Interviewer: The target is the pyrroline-5-carboxylate reductase catalytic N-terminal domain-containing protein from the Terrabacteria group.

Target sequence: MKIASIGSGNMGGTLGSVWAAHGHQVMFGSRDPQSDKLRSLLQAAGMNAQAGTVQDAIAFGEVILLAVLPTEVERVLEEAGDLNNKILINCTNRYDGKSADMEVLRLAQNARVVRAFNTLPWEVLANPQFGSSNATSFMSGDDSEAKDVVAQLSRDIGLDPVDVGGSANMEKIEAAMGTLWGILSPKYGRDYSMRILRRETDK

Starting binder: SFSDRKYKAELVERDDGYYLKLTVELKSSDKFDADSLEALAEEIAEGADNSFGMSGLDVELTEPPETEKGKNLVLFLKFDN

Co-folded model of the target and the binder:
């Protein structure tokens, strides 16, 4: 699949690189596609990764990852303009108490928005396997077909995707996960995760 | 520990990169000498690094903490994106 990664920091760089390593074609969208940081990222990501402007990446991608810092979200979405009914994966966060989910839903133009990857650190996204178990990645949105695509992209990189429904449920999930991380991280650091265990009778 | 403290967080851009500014409420049980406040700031910074890891931040205390209006400890935590 062709994936645009808008943002090449820890989250966007990691997700884009792991998708490229699993056979997806990835374009990183940047204001400075010739920066030394982005050149180093491309060397690490391998032959399936390339860079361009934000508009180059939007035109390239069948799916668009939004992975910019919260200070850039409004500017990037305004400059992006019409997203041509493409899937937009919102993995952005805010630290000021305002909703990152609702901000992107308001600002994105003609996009099928899925919230995903916002409850895992980039280290876990890079290496989601913990022995025989793999980390759960929660996702939300109102477009079930778009969530099916994002679920497959999650499985392709070794995550366990779980659909939590709409934005209100994701807000509750974020609060619960933040509470768990705050309690557990002093004990375990950053290299841990959680798995939703389900009993299966035929699989 | 960081998880037991009231705080405000703000993302701040400086000439040398991005910072998470934490304004953390001090407890009456805290010691207010410079060495104790620096030790507390390191503890808070480690807790913040762990807590904000879910949100994709990897933060580090790179400068001394400041005190604000007698009751708050202010940290600037650098991160690379």
């Amino acid at each position: 699949m062709k994936i645009a990664s808008i943002g090449s920091g820890n989250m966007g760089g990691t997700l884009g690189s792991v998708w490229a390593a699993h056979g997806h074609q990835v374009m990183f969208g940047s204001r400075d596609p010739q920066s030394d940081k982005l050149r180093s990222l491309l060397q690490a990501a391998g032959m399936n990764a390339q860079a361009g402007t934000v508009q180059d990446a939007i035109a390239f991608g069948e799916v668009i990852l939004l992975a910019v810092l919260p200070t850039e979200v409004e500017r990037v979405l305004e400059e992006a303009g019409d997203l041509n009914n493409k899937i937009l994966i919102n993995c952005t966060n805010r630290y000021d108490g305002k909703s990152a989910d609702m901000e992107v839903l308001r600002l994105a133009q003609n996009a099928r928005v899925v919230r995903a990857f916002n409850t895992l650190p980039w280290e876990v996204l890079a290496n989601p396997q913990f022995g025989s178990s793999n980390a759960t990645s929660f996702m939300s949105g109102d477009d079930s077909e778009a969530k099916d695509v994002v679920a497959q992209l999650s499985r392709d990189i070794g995550l366990d995707p779980v659909d939590v429904g709409g934005s209100a449920n994701m807000e509750k999930i974020e609060a619960a996960m933040g509470t768990l991380w705050g309690i557990l991280s002093p004990k375990y650091g950053r290299d841990y995760s959680m798995r939703i265990l389900r009993r299966e009778t035929d699989k | 520990s960081f998880s037991d403290r009231k705080y405000k967080a703000e993302l701040v851009e400086r000439d040398d990169g991005y910072y998470l500014k934490l304004t953390v409420e001090l407890k009456s049980s805290d010691k207010f000498d410079a060495d104790s406040l620096e030790a507390l700031a390191e503890e808070i910074a480690e807790g913040a690094d762990n807590s904000f890891g879910m949100s994709g931040l990897d933060v580090e205390l790179t400068e001394p903490p400041e005190t604000e209006k007698g009751k708050n400890l202010v940290l600037f935590l650098k991160f690379d994106n």

All structures and binding outcomes here are computed predictions, not measurements.

The first trial makes Asp58→Asn in binder strand 3 and Phe79→Lys in strand 5. What happens?

Designer: The pair gives a predicted loss, so the starting design remains the parent. Asp58 sits near the target's like-charged Glu123, and Phe79 grazes target Leu69. Removing the acid might ease repulsion, but the variant has no reliable bound model to show what outweighs that.

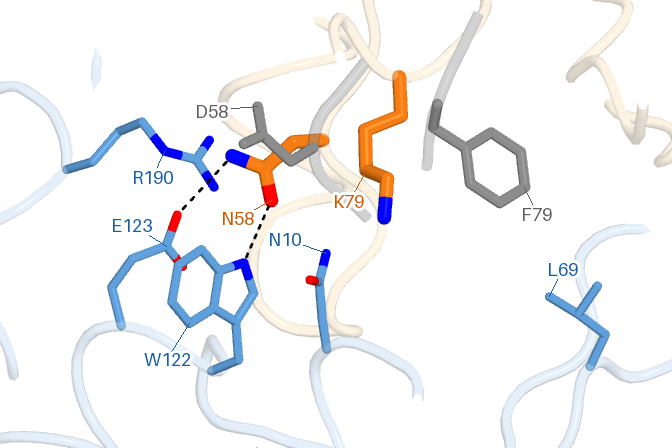
Asp58→Asn and Phe79→Lys, old side chains gray and new ones orange, with target residues including Leu69 and Glu123 in blue. The close-ups each come from a single predicted structure, whose polar contacts are dashed; a bond that most other predictions lack is treated as absent in the text.

Interviewer: What about Met54→Asn in helix 1, with Asn81→Gln at the binder's C-terminus?

Designer: That is a large predicted loss. Met54 lies against target Thr119, Met177, Gly178 and Trp181, while Asn81 meets target Lys37 and Leu69. The variant cannot be placed confidently. A short polar amide probably suits the methionine's greasy site poorly, though either substitution could be responsible.

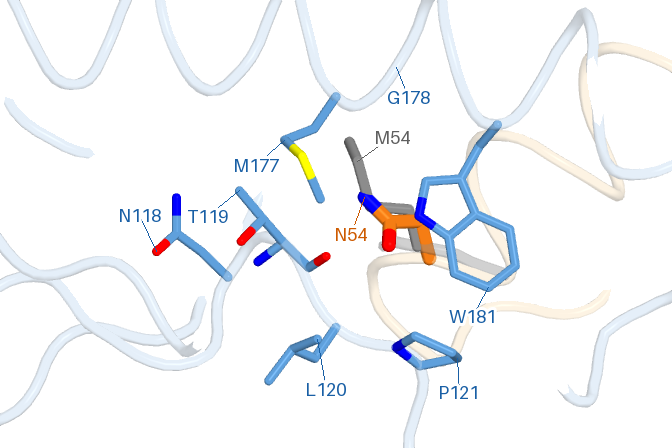
Met54→Asn, with target Thr119, Met177, Gly178 and Trp181.

Interviewer: And Ser51→Phe, also in helix 1?

Designer: It is predicted to be beneficial, and this variant becomes the parent. Serine hardly reaches target Gly182, whereas phenylalanine covers Gly178, Trp181 and Gly182. Glycines leave a flat, open stretch on that target helix, which an aromatic ring plausibly fills.

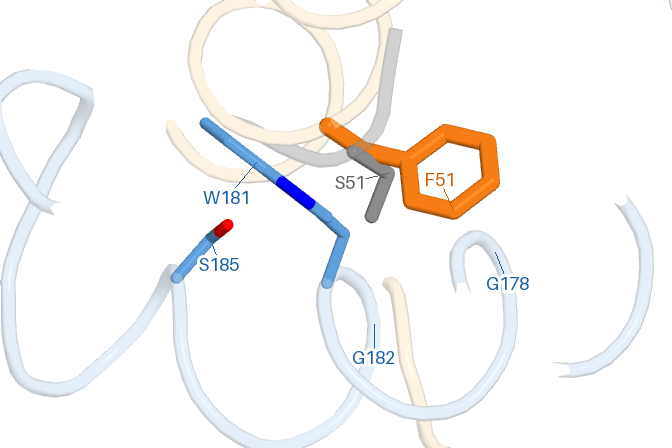
Ser51→Phe, with target Gly178, Trp181 and Gly182.

Interviewer: How does the neighbouring Asn50→Leu fare?

Designer: It is predicted to be neutral, and the parent stays. Both side chains rest against target Ser185, Gly189 and Arg190. That surface is fairly polar, so it may offer little reward for extra hydrophobicity.

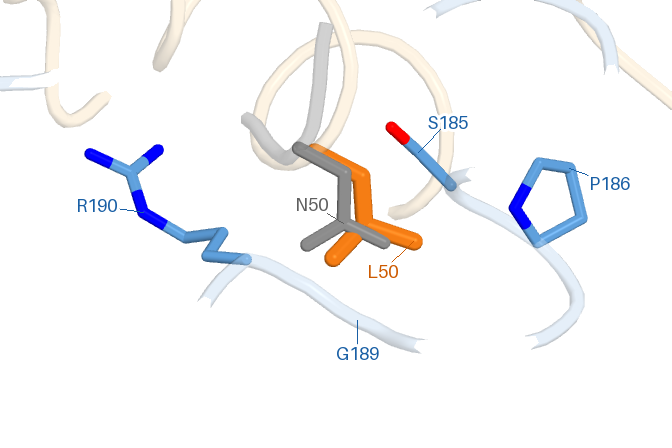
Asn50→Leu, beside target Ser185, Gly189 and Arg190.

Interviewer: What does Tyr18→Asn do in strand 2?

Designer: It brings a predicted loss. The tyrosine leans on target Leu69, while asparagine instead touches and hydrogen bonds to target Thr71. The new bond apparently fails to repay the loss of a ring covering a hydrophobic side chain.

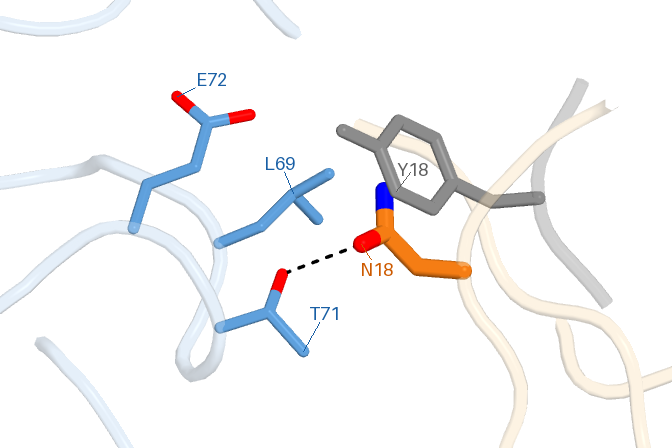
Tyr18→Asn, with target Leu69, Thr71 and Glu72.

Interviewer: Suppose Tyr18→Arg comes with Asp58→Pro?

Designer: Together they are predicted to be strongly deleterious. The ring that meets target Leu69 is gone again, and Asp58, which only brushes target Asn10 and Arg190, becomes a residue that often disrupts strands. Either could matter, and there is no trustworthy complex to inspect.

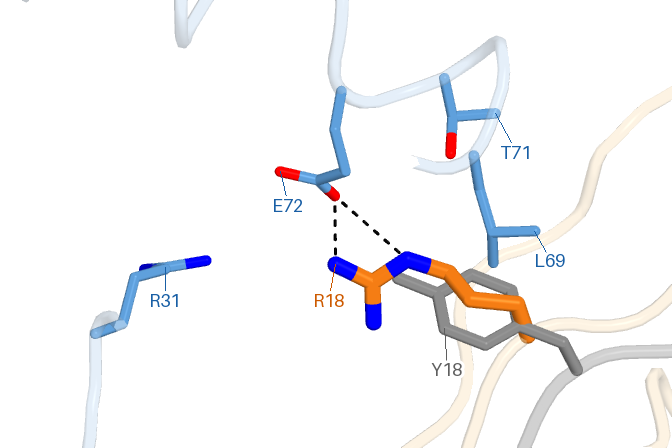
Tyr18→Arg, with target Arg31, Leu69, Thr71 and Glu72.

Interviewer: Next is Gly53→Met in helix 1, with Asp80→Glu in strand 5.

Designer: The predicted loss is large. In the parent, Gly53 skims target Pro121 and Arg190, and Asp80 just reaches target Asn10. There may be no room for methionine where glycine sits, but the variant's placement is uncertain and neither substitution is tried alone.

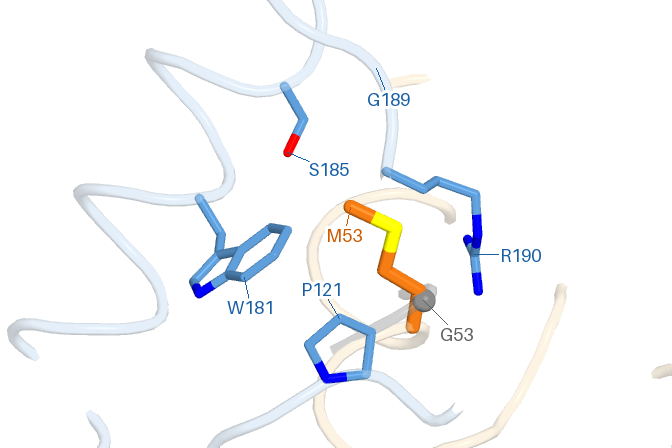
Gly53→Met, with target Pro121, Trp181 and Arg190.

Interviewer: What about Leu11→Glu in strand 1 and Leu57→Asp in the loop after the helix?

Designer: This pair is predicted to be strongly deleterious. Both leucines press against target Tyr95, and Leu11 also meets target Pro70. No dependable binding mode emerges afterwards. A likely reason is that carboxylates are costly to strip of water at a hydrophobic contact.

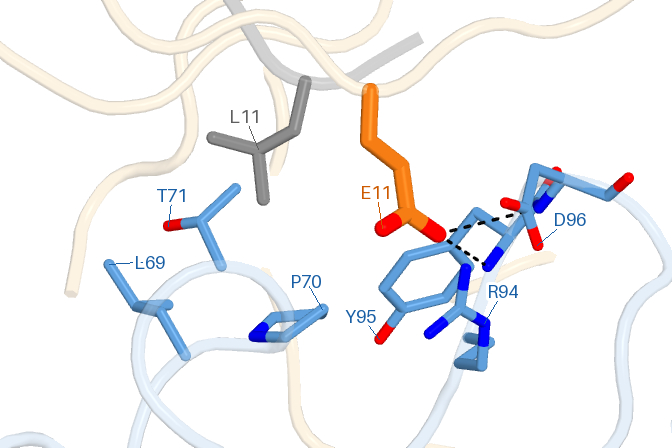
Leu11→Glu, with target Pro70, Tyr95 and Asp96.

Interviewer: How do Phe51→Tyr and Ser55→Thr do, both in helix 1?

Designer: They yield a predicted gain, and both pass into the new parent. The ring at 51 keeps target Gly178 but trades Trp181 and Gly182 for Thr179. Thr55 retains the serine's contact with target Asn93 and adds packing and a hydrogen bond to Tyr95. That fuller engagement could explain the gain, though the credit cannot be divided.

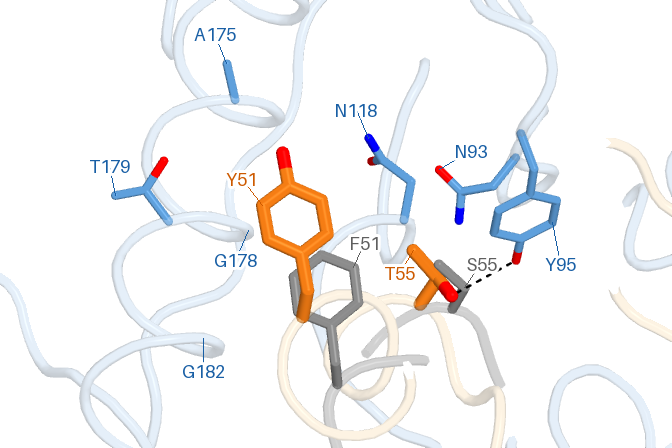
Phe51→Tyr and Ser55→Thr, with target Asn93, Tyr95, Gly178 and Thr179.

Interviewer: And Met54→Ser together with Asn81→Gln?

Designer: A large predicted loss follows. Ser54 keeps the backbone hydrogen bond with target Leu120 and still touches Trp181, but loses Thr119, Glu174, Met177 and Gly178. Gln81 gives up the backbone hydrogen bonds to target Asn10 and Lys37, along with the Leu69 contact. Both sites appear to loosen, and since both Met54 replacements come with Gln81, their separate costs are unknown.

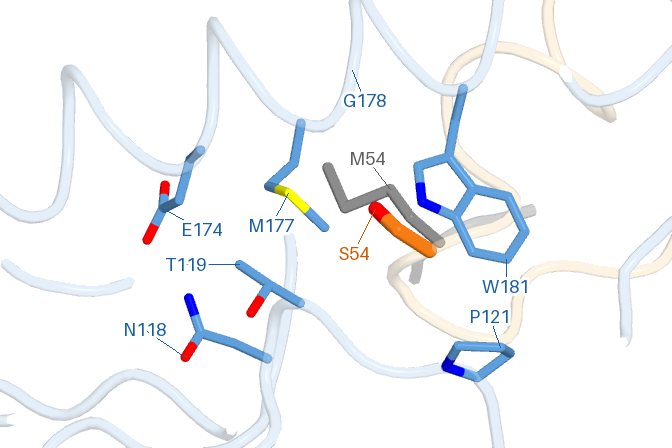
Met54→Ser, with target Thr119, Glu174, Met177 and Trp181.

Interviewer: What happens with Tyr51→Trp and Phe52→Asp, side by side in the helix?

Designer: They are predicted to be strongly deleterious. In the parent, Tyr51 lies on target Gly178 and Thr179, and Phe52 on target Tyr95, while the variant's contacts cannot be trusted. Tryptophan may be too bulky, or aspartate a poor partner for the target's ring, or both.

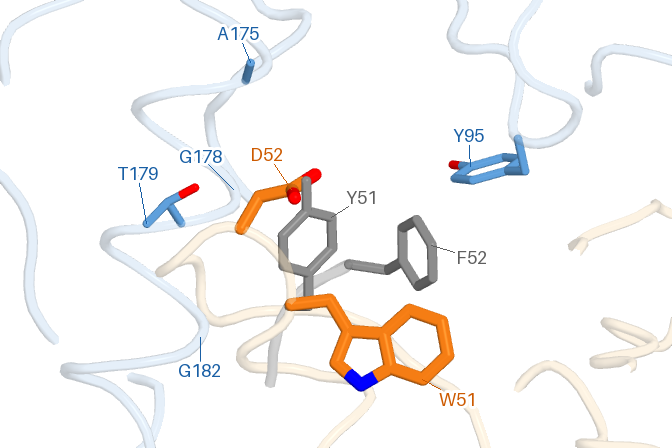
Tyr51→Trp and Phe52→Asp laid onto the parent's pose, with target Tyr95, Gly178 and Thr179.

Interviewer: How about Asn50→His with Leu57→Asp?

Designer: The result is a large predicted loss. His50 keeps target Ser185 but lets go of Gly182 and Pro186. Asp57 still touches target Tyr95 and even hydrogen bonds to it, yet the backbone bond to target Arg190 disappears. Both trials containing Asp57 fare badly, which suggests that charge is unwelcome here, although neither isolates it.

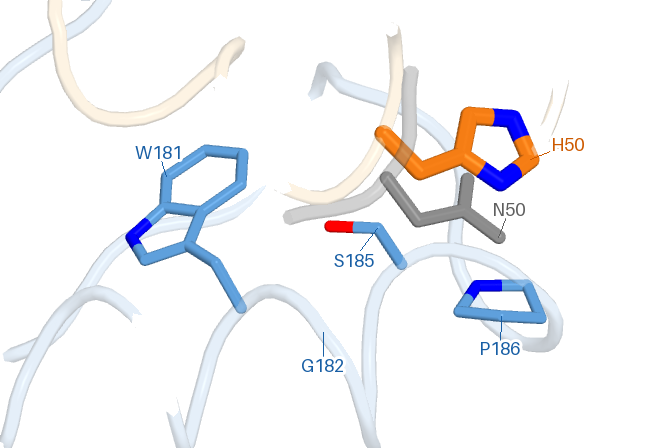
Asn50→His, with target Gly182, Ser185 and Pro186.

Interviewer: What does Asn81→Tyr do alone?

Designer: It is predicted to be deleterious. The tyrosine lies against target Gly9, Val68 and Leu69 and hydrogen bonds to the backbone of Ala67 and Val68. However, binder residues 80 and 81 both lose their backbone hydrogen bonds to target Asn10. Accommodating the ring may pull the terminus away from that anchor.

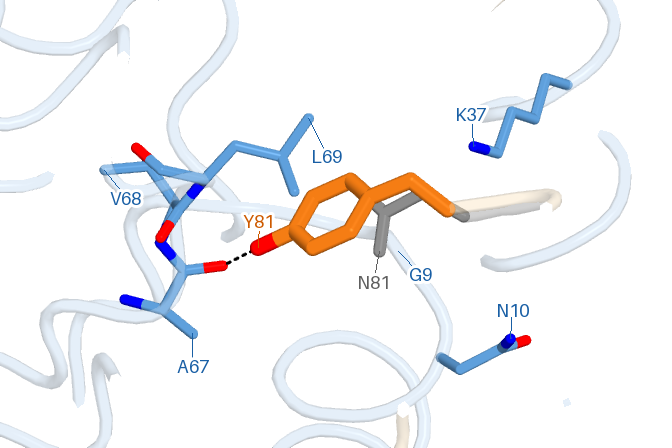
Asn81→Tyr, with target Gly9, Asn10, Ala67, Val68 and Leu69.

Interviewer: And Glu10→Gln in strand 1, with Phe52→Ile?

Designer: The pair is predicted to be neutral and is not carried forward. Binder position 10 is peripheral, grazing target Tyr95 before and Asp96 after. Isoleucine rests on target Tyr95 as phenylalanine does, so position 52 may need hydrophobic bulk more than an aromatic ring.

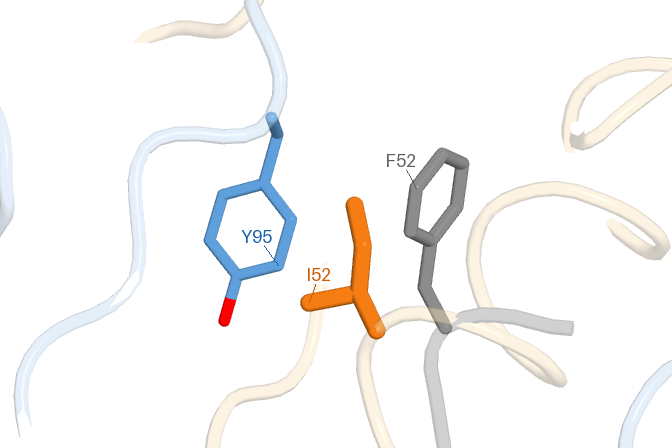
Phe52→Ile, beside target Tyr95.

Interviewer: What about Phe79→Val combined with Asn81→Tyr?

Designer: That gives a predicted gain, and both substitutions are kept. Val79 preserves the contact with target Leu69. Tyr81 gives up the bond to target Lys37 but nestles against Met11, Ala67, Val68 and Leu69, hydrogen bonds to the Cys91 backbone, and pairs its own backbone with those of Asn10 and Met11. Binder Tyr18 also gains a hydrogen bond to target Glu72.

Tyr81 alone is a predicted loss on the same parent, so Val79 makes the difference in this setting. The smaller neighbour perhaps lets the ring settle without sacrificing the backbone anchor. Valine's effect without the tyrosine is unknown.

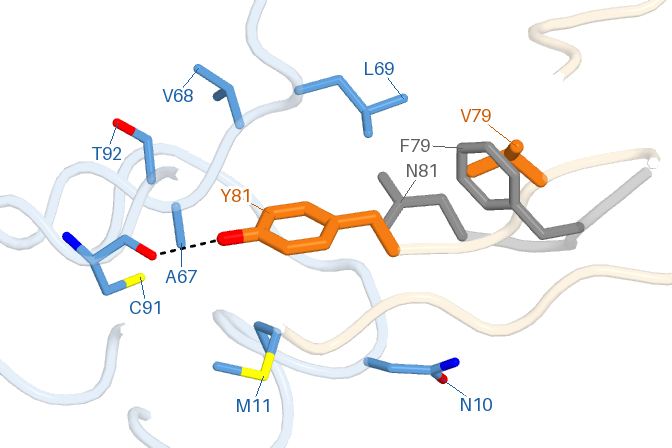
Phe79→Val and Asn81→Tyr, with target Asn10, Met11, Leu69 and Cys91.

Interviewer: Which design is best overall?

Designer: That one, with a large predicted gain over the start and a confidently modelled interface. It carries Ser51→Tyr, Ser55→Thr, Phe79→Val and Asn81→Tyr.

Final binder: SFSDRKYKAELVERDDGYYLKLTVELKSSDKFDADSLEALAEEIAEGADNYFGMTGLDVELTEPPETEKGKNLVLFLKVDY

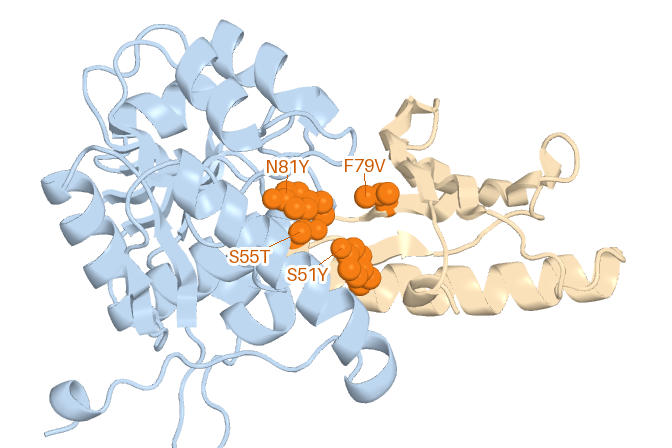
The final complex, target pale blue and binder pale orange, with side chains that differ from the start as orange spheres.

Interviewer: So what does this target want from a binder?

Designer: The predictions favor covering three areas. Around target Tyr95, they favor hydrophobic side chains at binder positions 11, 52 and 57, with threonine at 55 supplying a hydrogen bond. Along the target helix bearing Gly178, Trp181 and Gly182, they favor phenylalanine or tyrosine at binder position 51 and probably a long nonpolar residue such as methionine at 54. Around target Leu69 and Asn10, they favor binder Tyr18 and a terminal Tyr81 paired with Val79, with the terminus held by backbone hydrogen bonds.

They disfavor trading the ring at binder position 18 for a small amide, or introducing Tyr81 while Phe79 remains. On the less certain evidence of paired substitutions, they also argue against acids facing target Tyr95 and, in the binder, short polar residues at 54, bulk at 53, proline at 58 and lysine at 79.